# Substitutions in a nanobody against an Acidobacteriota cofactor biosynthesis protein

The target is the dinitrogenase iron-molybdenum cofactor biosynthesis domain-containing protein from an Acidobacteriota bacterium.

Target sequence: MRVAIPLWEGRVSPVFDEASRILLVDVEQGRERHRREEALVAHNPFERAELFPRLGVEVLVCGMISQTQRAALSSAGIRIIPHICGSMDEVIGAVLDGRIESGALLMPGCGGDRVRRRRCRSAREKTRGVE

Starting nanobody, numbered sequentially rather than by an antibody scheme: QVQLQESGGGLVQAGGSLRLSCAVSGSSVSDLYMGWYRQAPGKQREFVASIFPGGSIYYRDSVKGRFTISRDNAKNTVYLQMNSLKPEDTAVYYCNAILIPRSLGGRLYRYWGQGTQVTVSS

Structure prediction before any mutation:
């Protein structure tokens, strides 16, 4: 299984629509087998989405994402796990442990208060008008 | 539930025009993220154009300026006007709809038509 995680300064990018880099993580039997960075250079949300099946991506784990980009990725057959914040290590760990959808890494206001809000608050403020 | 039926494909000479139609039933076209995709033999299906509930329109760069997507809410139909057609535009064209329910639950519903053949001769 190949998972994509938008990358910004060692963390999940707060807004997928503006992300220019993604981390591709190959996961087998709860273990990371390989990771590499890939540029996300297309400007059109539908052409951005087409890159994902070509890269063999099955799942996108991201922060905020517009309904436009969600629609484009859904048309490309990509499963989306949105509203995640954290360092790459935290997020990859949660993916490997099958806990990525537990609510532990949700952005503030999207679930329980399990993540330190200070680091995720700036991401929410930057994502005004994006879901 | 949502059903899509494409029409208007055919054979046309390079430089010619065609208009594709996608009739929608089971939902209002104005509530759907509508789009056109195409697939040539031996190639992956690719995005062509889209029109969204808020009226935003997107085109693949290679068709921008030649193709126009439009929506007629009264007829519940989406159109793709294709002008200045090139042999490279030869493909099966598919209508696509995405429904994102306003109620939370988060699921996207994806619908495809059966496709209509467009062939552009040189």

All structures and outcomes here come from computational predictions of the interface, and none has been measured.

1. The first candidate is I100F in the binder's CDR3, where the isoleucine rests against target Q67. In the computational screen, I100F is predicted to strengthen binding over the starting design. The phenylalanine keeps that contact and also reaches target R70 and A71, probably because a broad ring covers more of this helix than isoleucine can. I100F is carried forward.

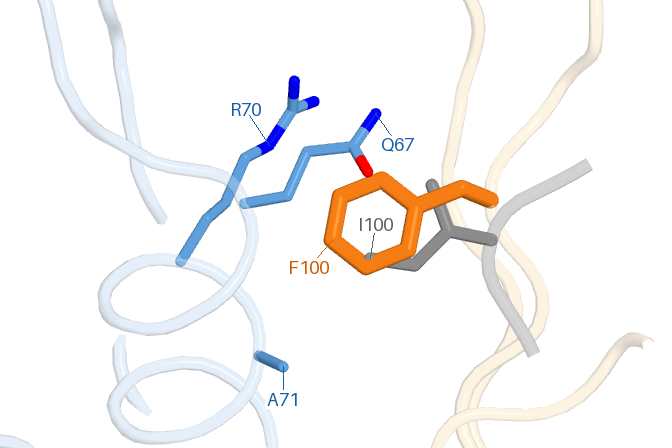
I100F, with the old side chain in gray, the new one in orange, and target Q67, R70 and A71 in blue. Only one of the repeated predictions is pictured each time, with dashes for its possible hydrogen bonds; the text goes by what most predictions agree on, which may be fewer bonds.

2. Y58M replaces a CDR2 tyrosine that lies against target P45, F46 and T68. This variant is expected to bind far more weakly than the best design so far, and it is dropped. No reliable placement on the target emerges. A flexible methionine may be a poor substitute for a flat ring beside target F46.

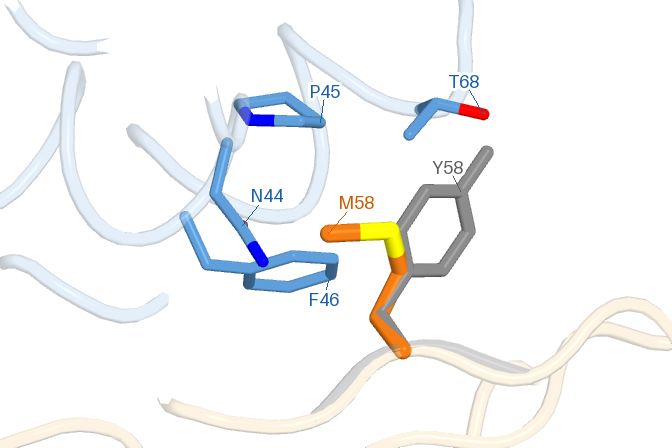
Y58M overlaid on the earlier pose, with target N44, P45, F46 and T68.

3. R110K changes a CDR3 arginine that hydrogen-bonds to the backbone of target S74. According to the prediction, it makes the binder better at holding the target. Lysine keeps both the positive charge and the hydrogen bond, so the contacts do not explain the gain. The best design so far becomes I100F/R110K.

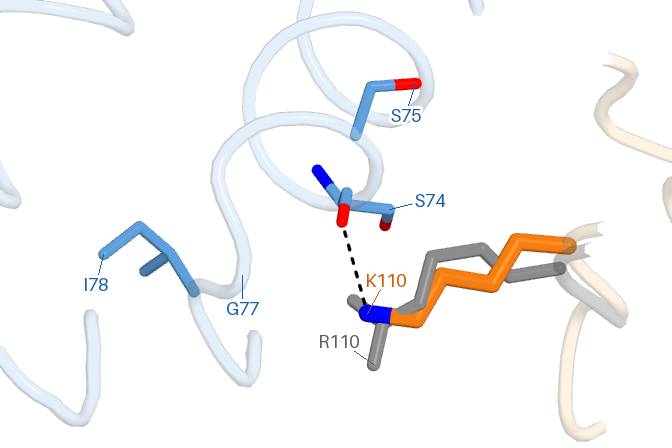
R110K beside target S74, S75, G77 and I78.

4. L108Y alters a CDR3 leucine that at this stage touches target S74. The screen predicts weaker binding, so leucine stays. The tyrosine still touches S74 and adds a hydrogen bond to the backbone of target I78, while binder Y37 gains one to target S75. However, binder I98 loses contact with target A71, and binder W112 with target S75. The new bonds apparently do not repay the lost packing.

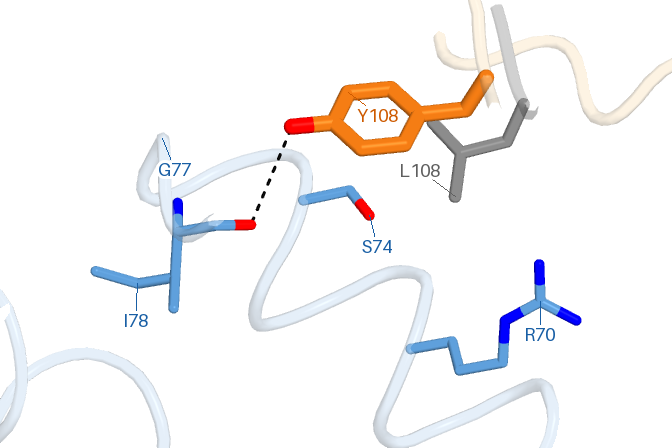
L108Y beside target R70, S74, G77 and I78.

5. L104Y changes a CDR3 leucine with no consistent target contact. Binding is expected to be on par with the best design so far, and the substitution is not kept. The tyrosine finds no lasting partner either, which suggests that this part of the loop lies outside the interface.

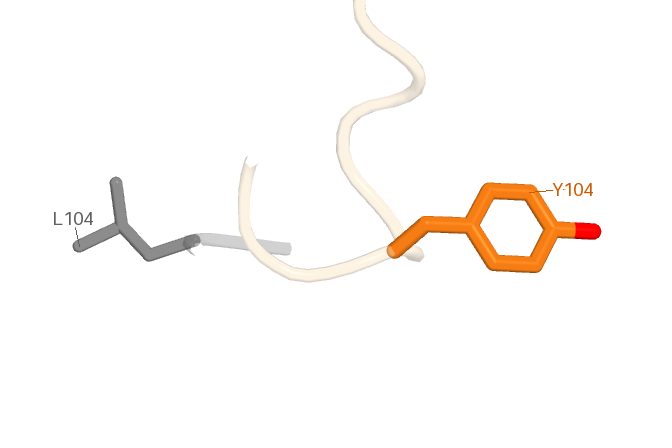
L104Y with the old binder overlaid on the new pose and no target residue near enough to draw.

6. Y59M replaces a CDR2 tyrosine whose backbone hydrogen-bonds to target N44. According to the prediction, the binder is no better or worse at holding the target, and tyrosine stays. Methionine makes the same bond, probably because a main-chain interaction does not need the ring.

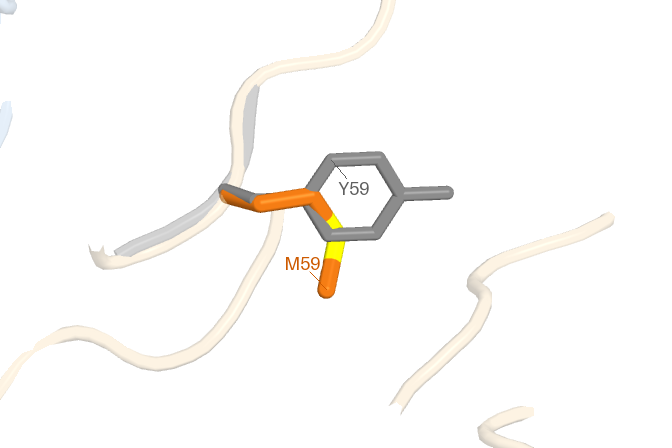
Y59M, with no target residue near enough to draw.

7. L108R puts a positive charge in place of the CDR3 leucine lying against target S74. In the screen, this is predicted to weaken binding greatly, and it is discarded. The complex cannot be modelled with confidence. Repulsion from nearby target R70 may contribute, and since tyrosine also fares worse than leucine, the position seems to prefer a compact nonpolar side chain.

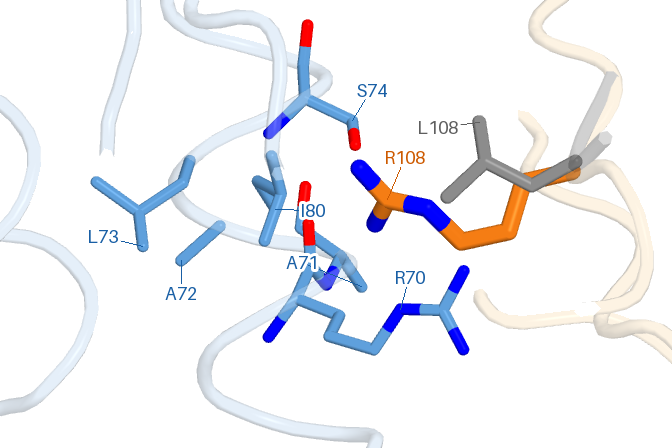
L108R overlaid on the earlier pose, with target R70 through S74 and I80.

8. F52Y/Y58H/L104N changes two CDR2 rings and a CDR3 leucine. Both rings touch target F46 and T68, binder Y58 also meets target P45, and the leucine has no regular partner. The variant is expected to bind much more weakly than the best design so far, and nothing is kept. No dependable pose is found. Making both rings more polar could spoil the packing around target F46, but no single substitution can be blamed.

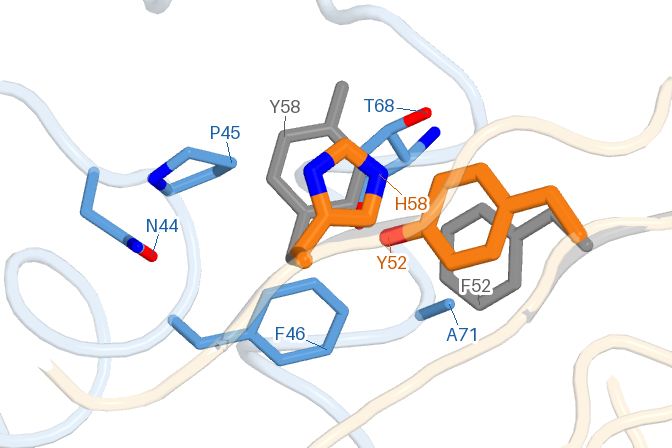
Y58H and F52Y overlaid on the earlier pose, with target N44, P45, F46, T68 and A71.

9. Y58G removes the CDR2 side chain that covers target P45, F46 and T68. According to the prediction, it makes the binder far worse at holding the target, so it is rejected. The nanobody docks differently, with the glycine backbone hydrogen-bonding to target E47. Together with Y58M, this suggests that the ring helps fix the original orientation.

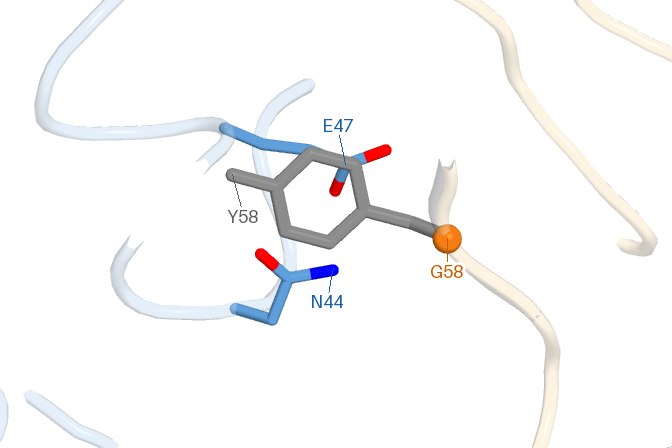
Y58G with the old binder overlaid on the new pose, beside target N44 and E47.

10. Y33D replaces a CDR1 tyrosine that hydrogen-bonds to target Q67 and leans on both Q67 and A71. The screen predicts a large loss of binding, and tyrosine is retained. There is no trustworthy structure to inspect. Aspartate is probably too short to fill the ring's role, and it brings a charge toward a nonpolar contact.

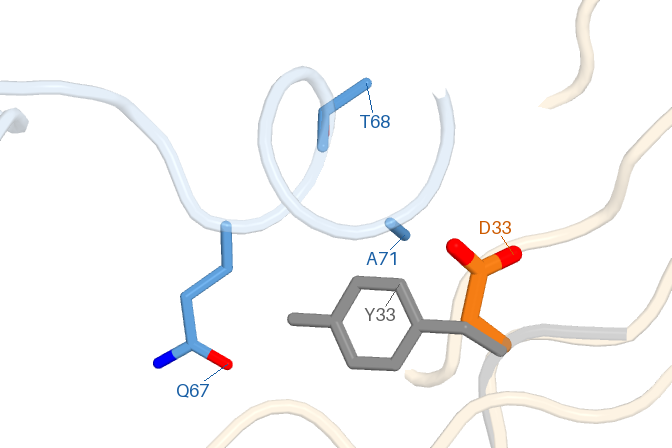
Y33D overlaid on the earlier pose, with target Q67, T68 and A71.

11. S50W/F100H/K110L spans CDR2 and CDR3. Binder S50 touches target F46, binder F100 covers target Q67, R70 and A71, and binder K110 bonds to the backbone of target S74. The variant is expected to bind far more weakly than the best design so far, and it is set aside. The prediction settles on no clear pose. Tryptophan could crowd the interface, histidine is more polar than phenylalanine, and leucine lacks a side-chain hydrogen-bond donor, but these effects cannot be separated.

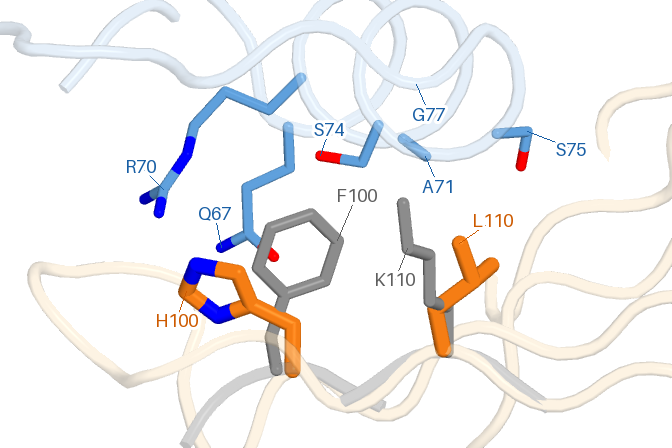
F100H and K110L overlaid on the earlier pose, with target Q67, R70, A71, S74, S75 and G77.

12. N96L changes an asparagine at the base of CDR3 that hydrogen-bonds to target S75. According to the prediction, the binder becomes much worse at holding the target, so asparagine stays. No convincing complex results. Leucine is similar in size but cannot hydrogen-bond through its side chain, so polarity is likely what matters here.

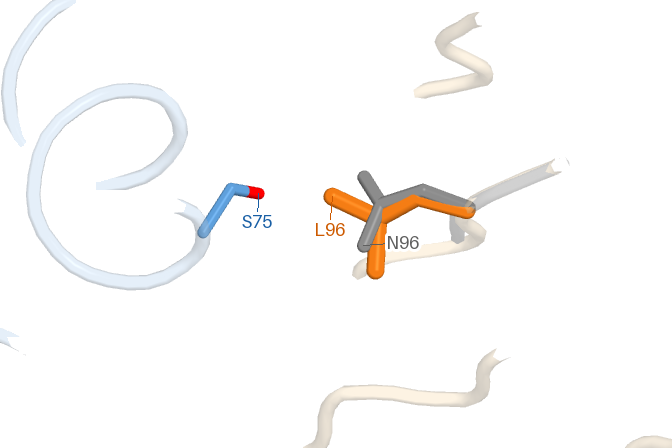
N96L overlaid on the earlier pose, with target S75.

13. I98F enlarges the CDR3 residue that sits against target A71. In the screen, it is predicted to weaken binding sharply and is not adopted. The binder's placement becomes uncertain. The same exchange is favored at binder position 100, so a plausible reading is that position 98 has less room for a rigid ring.

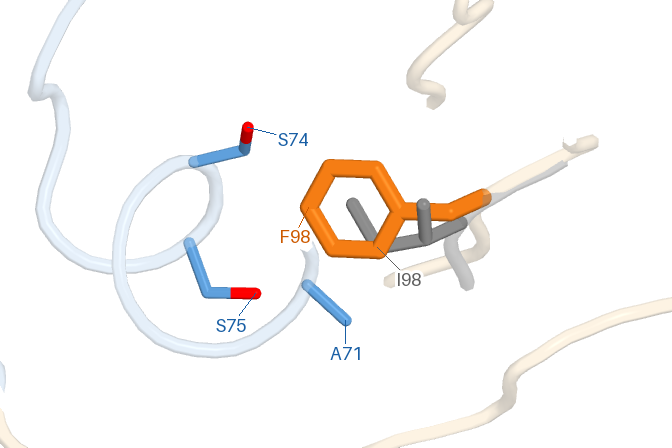
I98F beside target A71, S74 and S75.

14. F52Y/Y59W/I98Q alters the binder's ring against target F46 and T68, its residue whose backbone bonds to target N44, and its isoleucine against target A71. Binding is expected to be far weaker than for the best design so far, and all three are dropped. The new contacts cannot be assigned reliably. F52Y appears in both this candidate and candidate 8, but never alone, and polar glutamine or bulky tryptophan could equally be responsible.

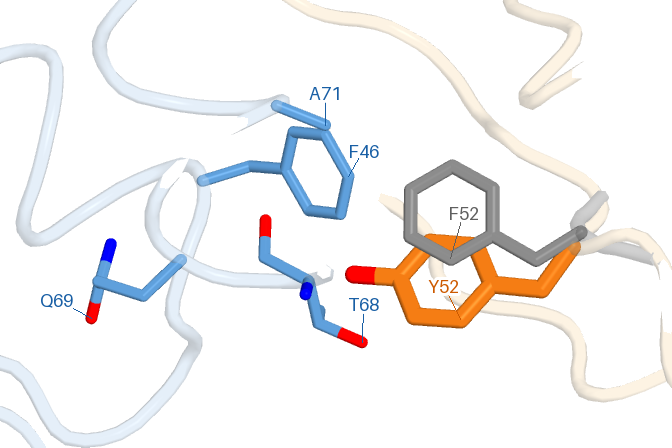
F52Y overlaid on the earlier pose, with target F46, T68, Q69 and A71.

15. Y33H puts a different ring at the CDR1 position that bonds to target Q67 and touches target A71. According to the prediction, it leaves the binder far worse at holding the target, and it is not kept. No well-defined pose is obtained. As with aspartate, the shorter and more polar side chain probably cannot match tyrosine's combination of packing surface and a far-reaching hydroxyl.

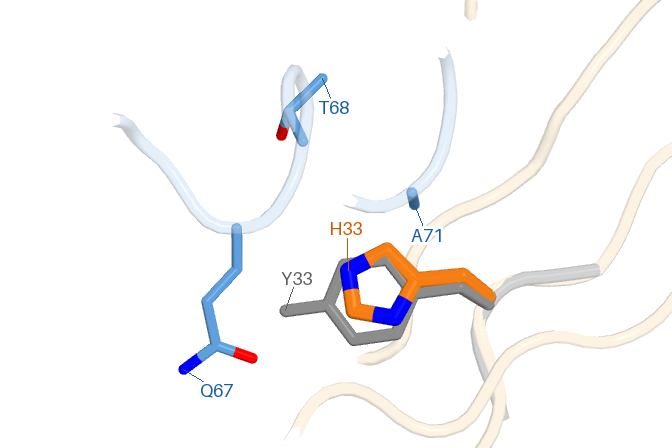
Y33H overlaid on the earlier pose, with target Q67, T68 and A71.

16. G54E/Y58F/I98L changes a CDR2 glycine with no consistent contact, the CDR2 tyrosine against target P45, F46 and T68, and the CDR3 isoleucine against target A71. The screen predicts stronger binding, and all three are carried forward. Binder E54 finds no stable partner, F58 keeps target F46 and T68 but not P45, and binder L98 still meets target A71. Binder F52 now reaches A71 as well. Meanwhile, binder L108 and K110 lose their contacts with target S74, and binder W112 loses target S75. The central hydrophobic packing may improve enough to outweigh these losses, though the gain cannot be assigned to any one substitution.

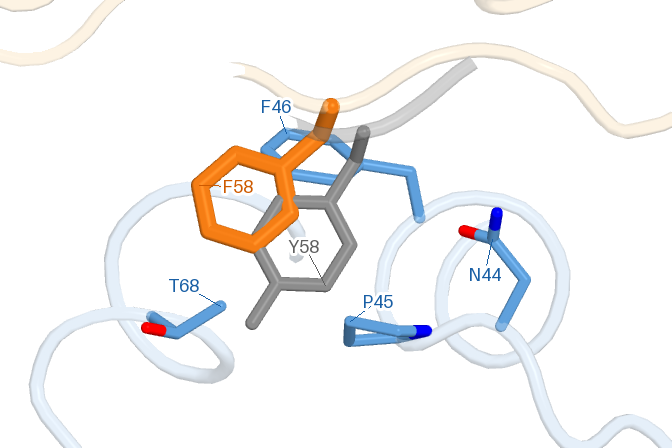
Y58F beside target N44, P45, F46 and T68.

17. P101A replaces a CDR3 proline that makes no sustained contact with the target. The variant is predicted to show weaker binding than the best design so far, so proline stays. Alanine has no regular partner either, and binder L108 regains its contact with target S74, so the contacts do not account for the loss. Proline may help by stiffening the loop next to binder F100.

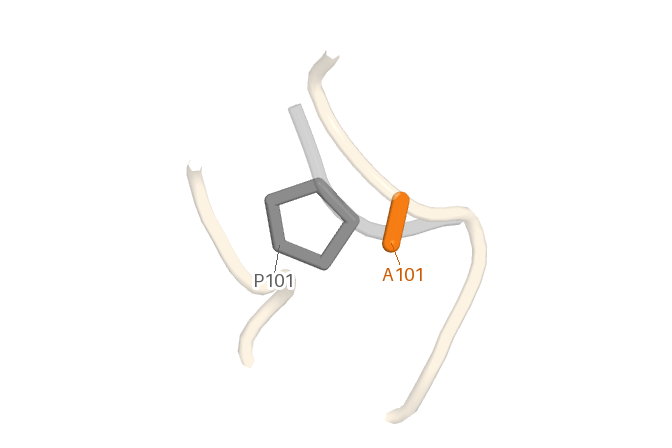
P101A, with no target residue near enough to draw.

The best design overall is G54E/Y58F/I98L/I100F/R110K, from candidate 16. It is predicted to bind far better than the starting nanobody, with moderate confidence in the modelled interface.

Final sequence: QVQLQESGGGLVQAGGSLRLSCAVSGSSVSDLYMGWYRQAPGKQREFVASIFPEGSIFYRDSVKGRFTISRDNAKNTVYLQMNSLKPEDTAVYYCNALLFPRSLGGRLYKYWGQGTQVTVSS

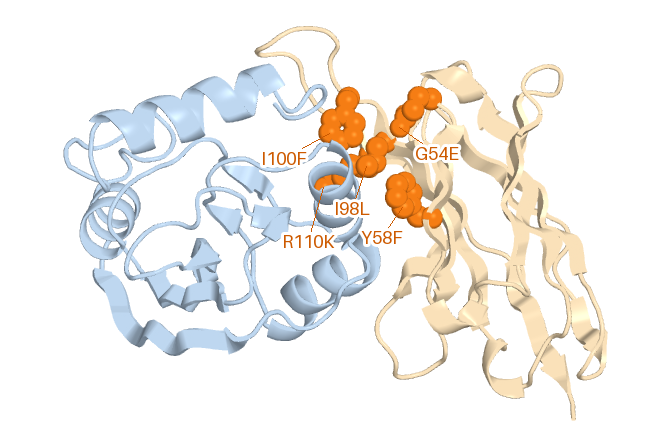
The final complex, with the target in pale blue, the binder in pale orange, and side chains that differ from the start as orange spheres.

For this target, the predictions favor a binder that lays aromatic and aliphatic side chains over the helical surface formed by target F46, Q67, T68, R70 and A71. That means phenylalanine at binder position 52, phenylalanine or tyrosine at 58, leucine or isoleucine at 98, and phenylalanine at 100. They also favor keeping binder Y33 and N96 for their hydrogen bonds to target Q67 and S75, respectively. The final model includes backbone hydrogen bonds from binder F47, Y59 and D61 to target E50, N44 and E47, and a salt bridge from binder R60 to target E50, although the value of these is not isolated.

Binder P101, L108 and K110 are preferred over the alternatives tried, even without lasting contacts in the final model, while Y59M and L104Y make little predicted difference. The predictions argue against removing the ring at binder position 58, shortening 33 to a more polar residue, making 96 nonpolar, putting a ring at 98, and placing a bulky or positively charged side chain at 108.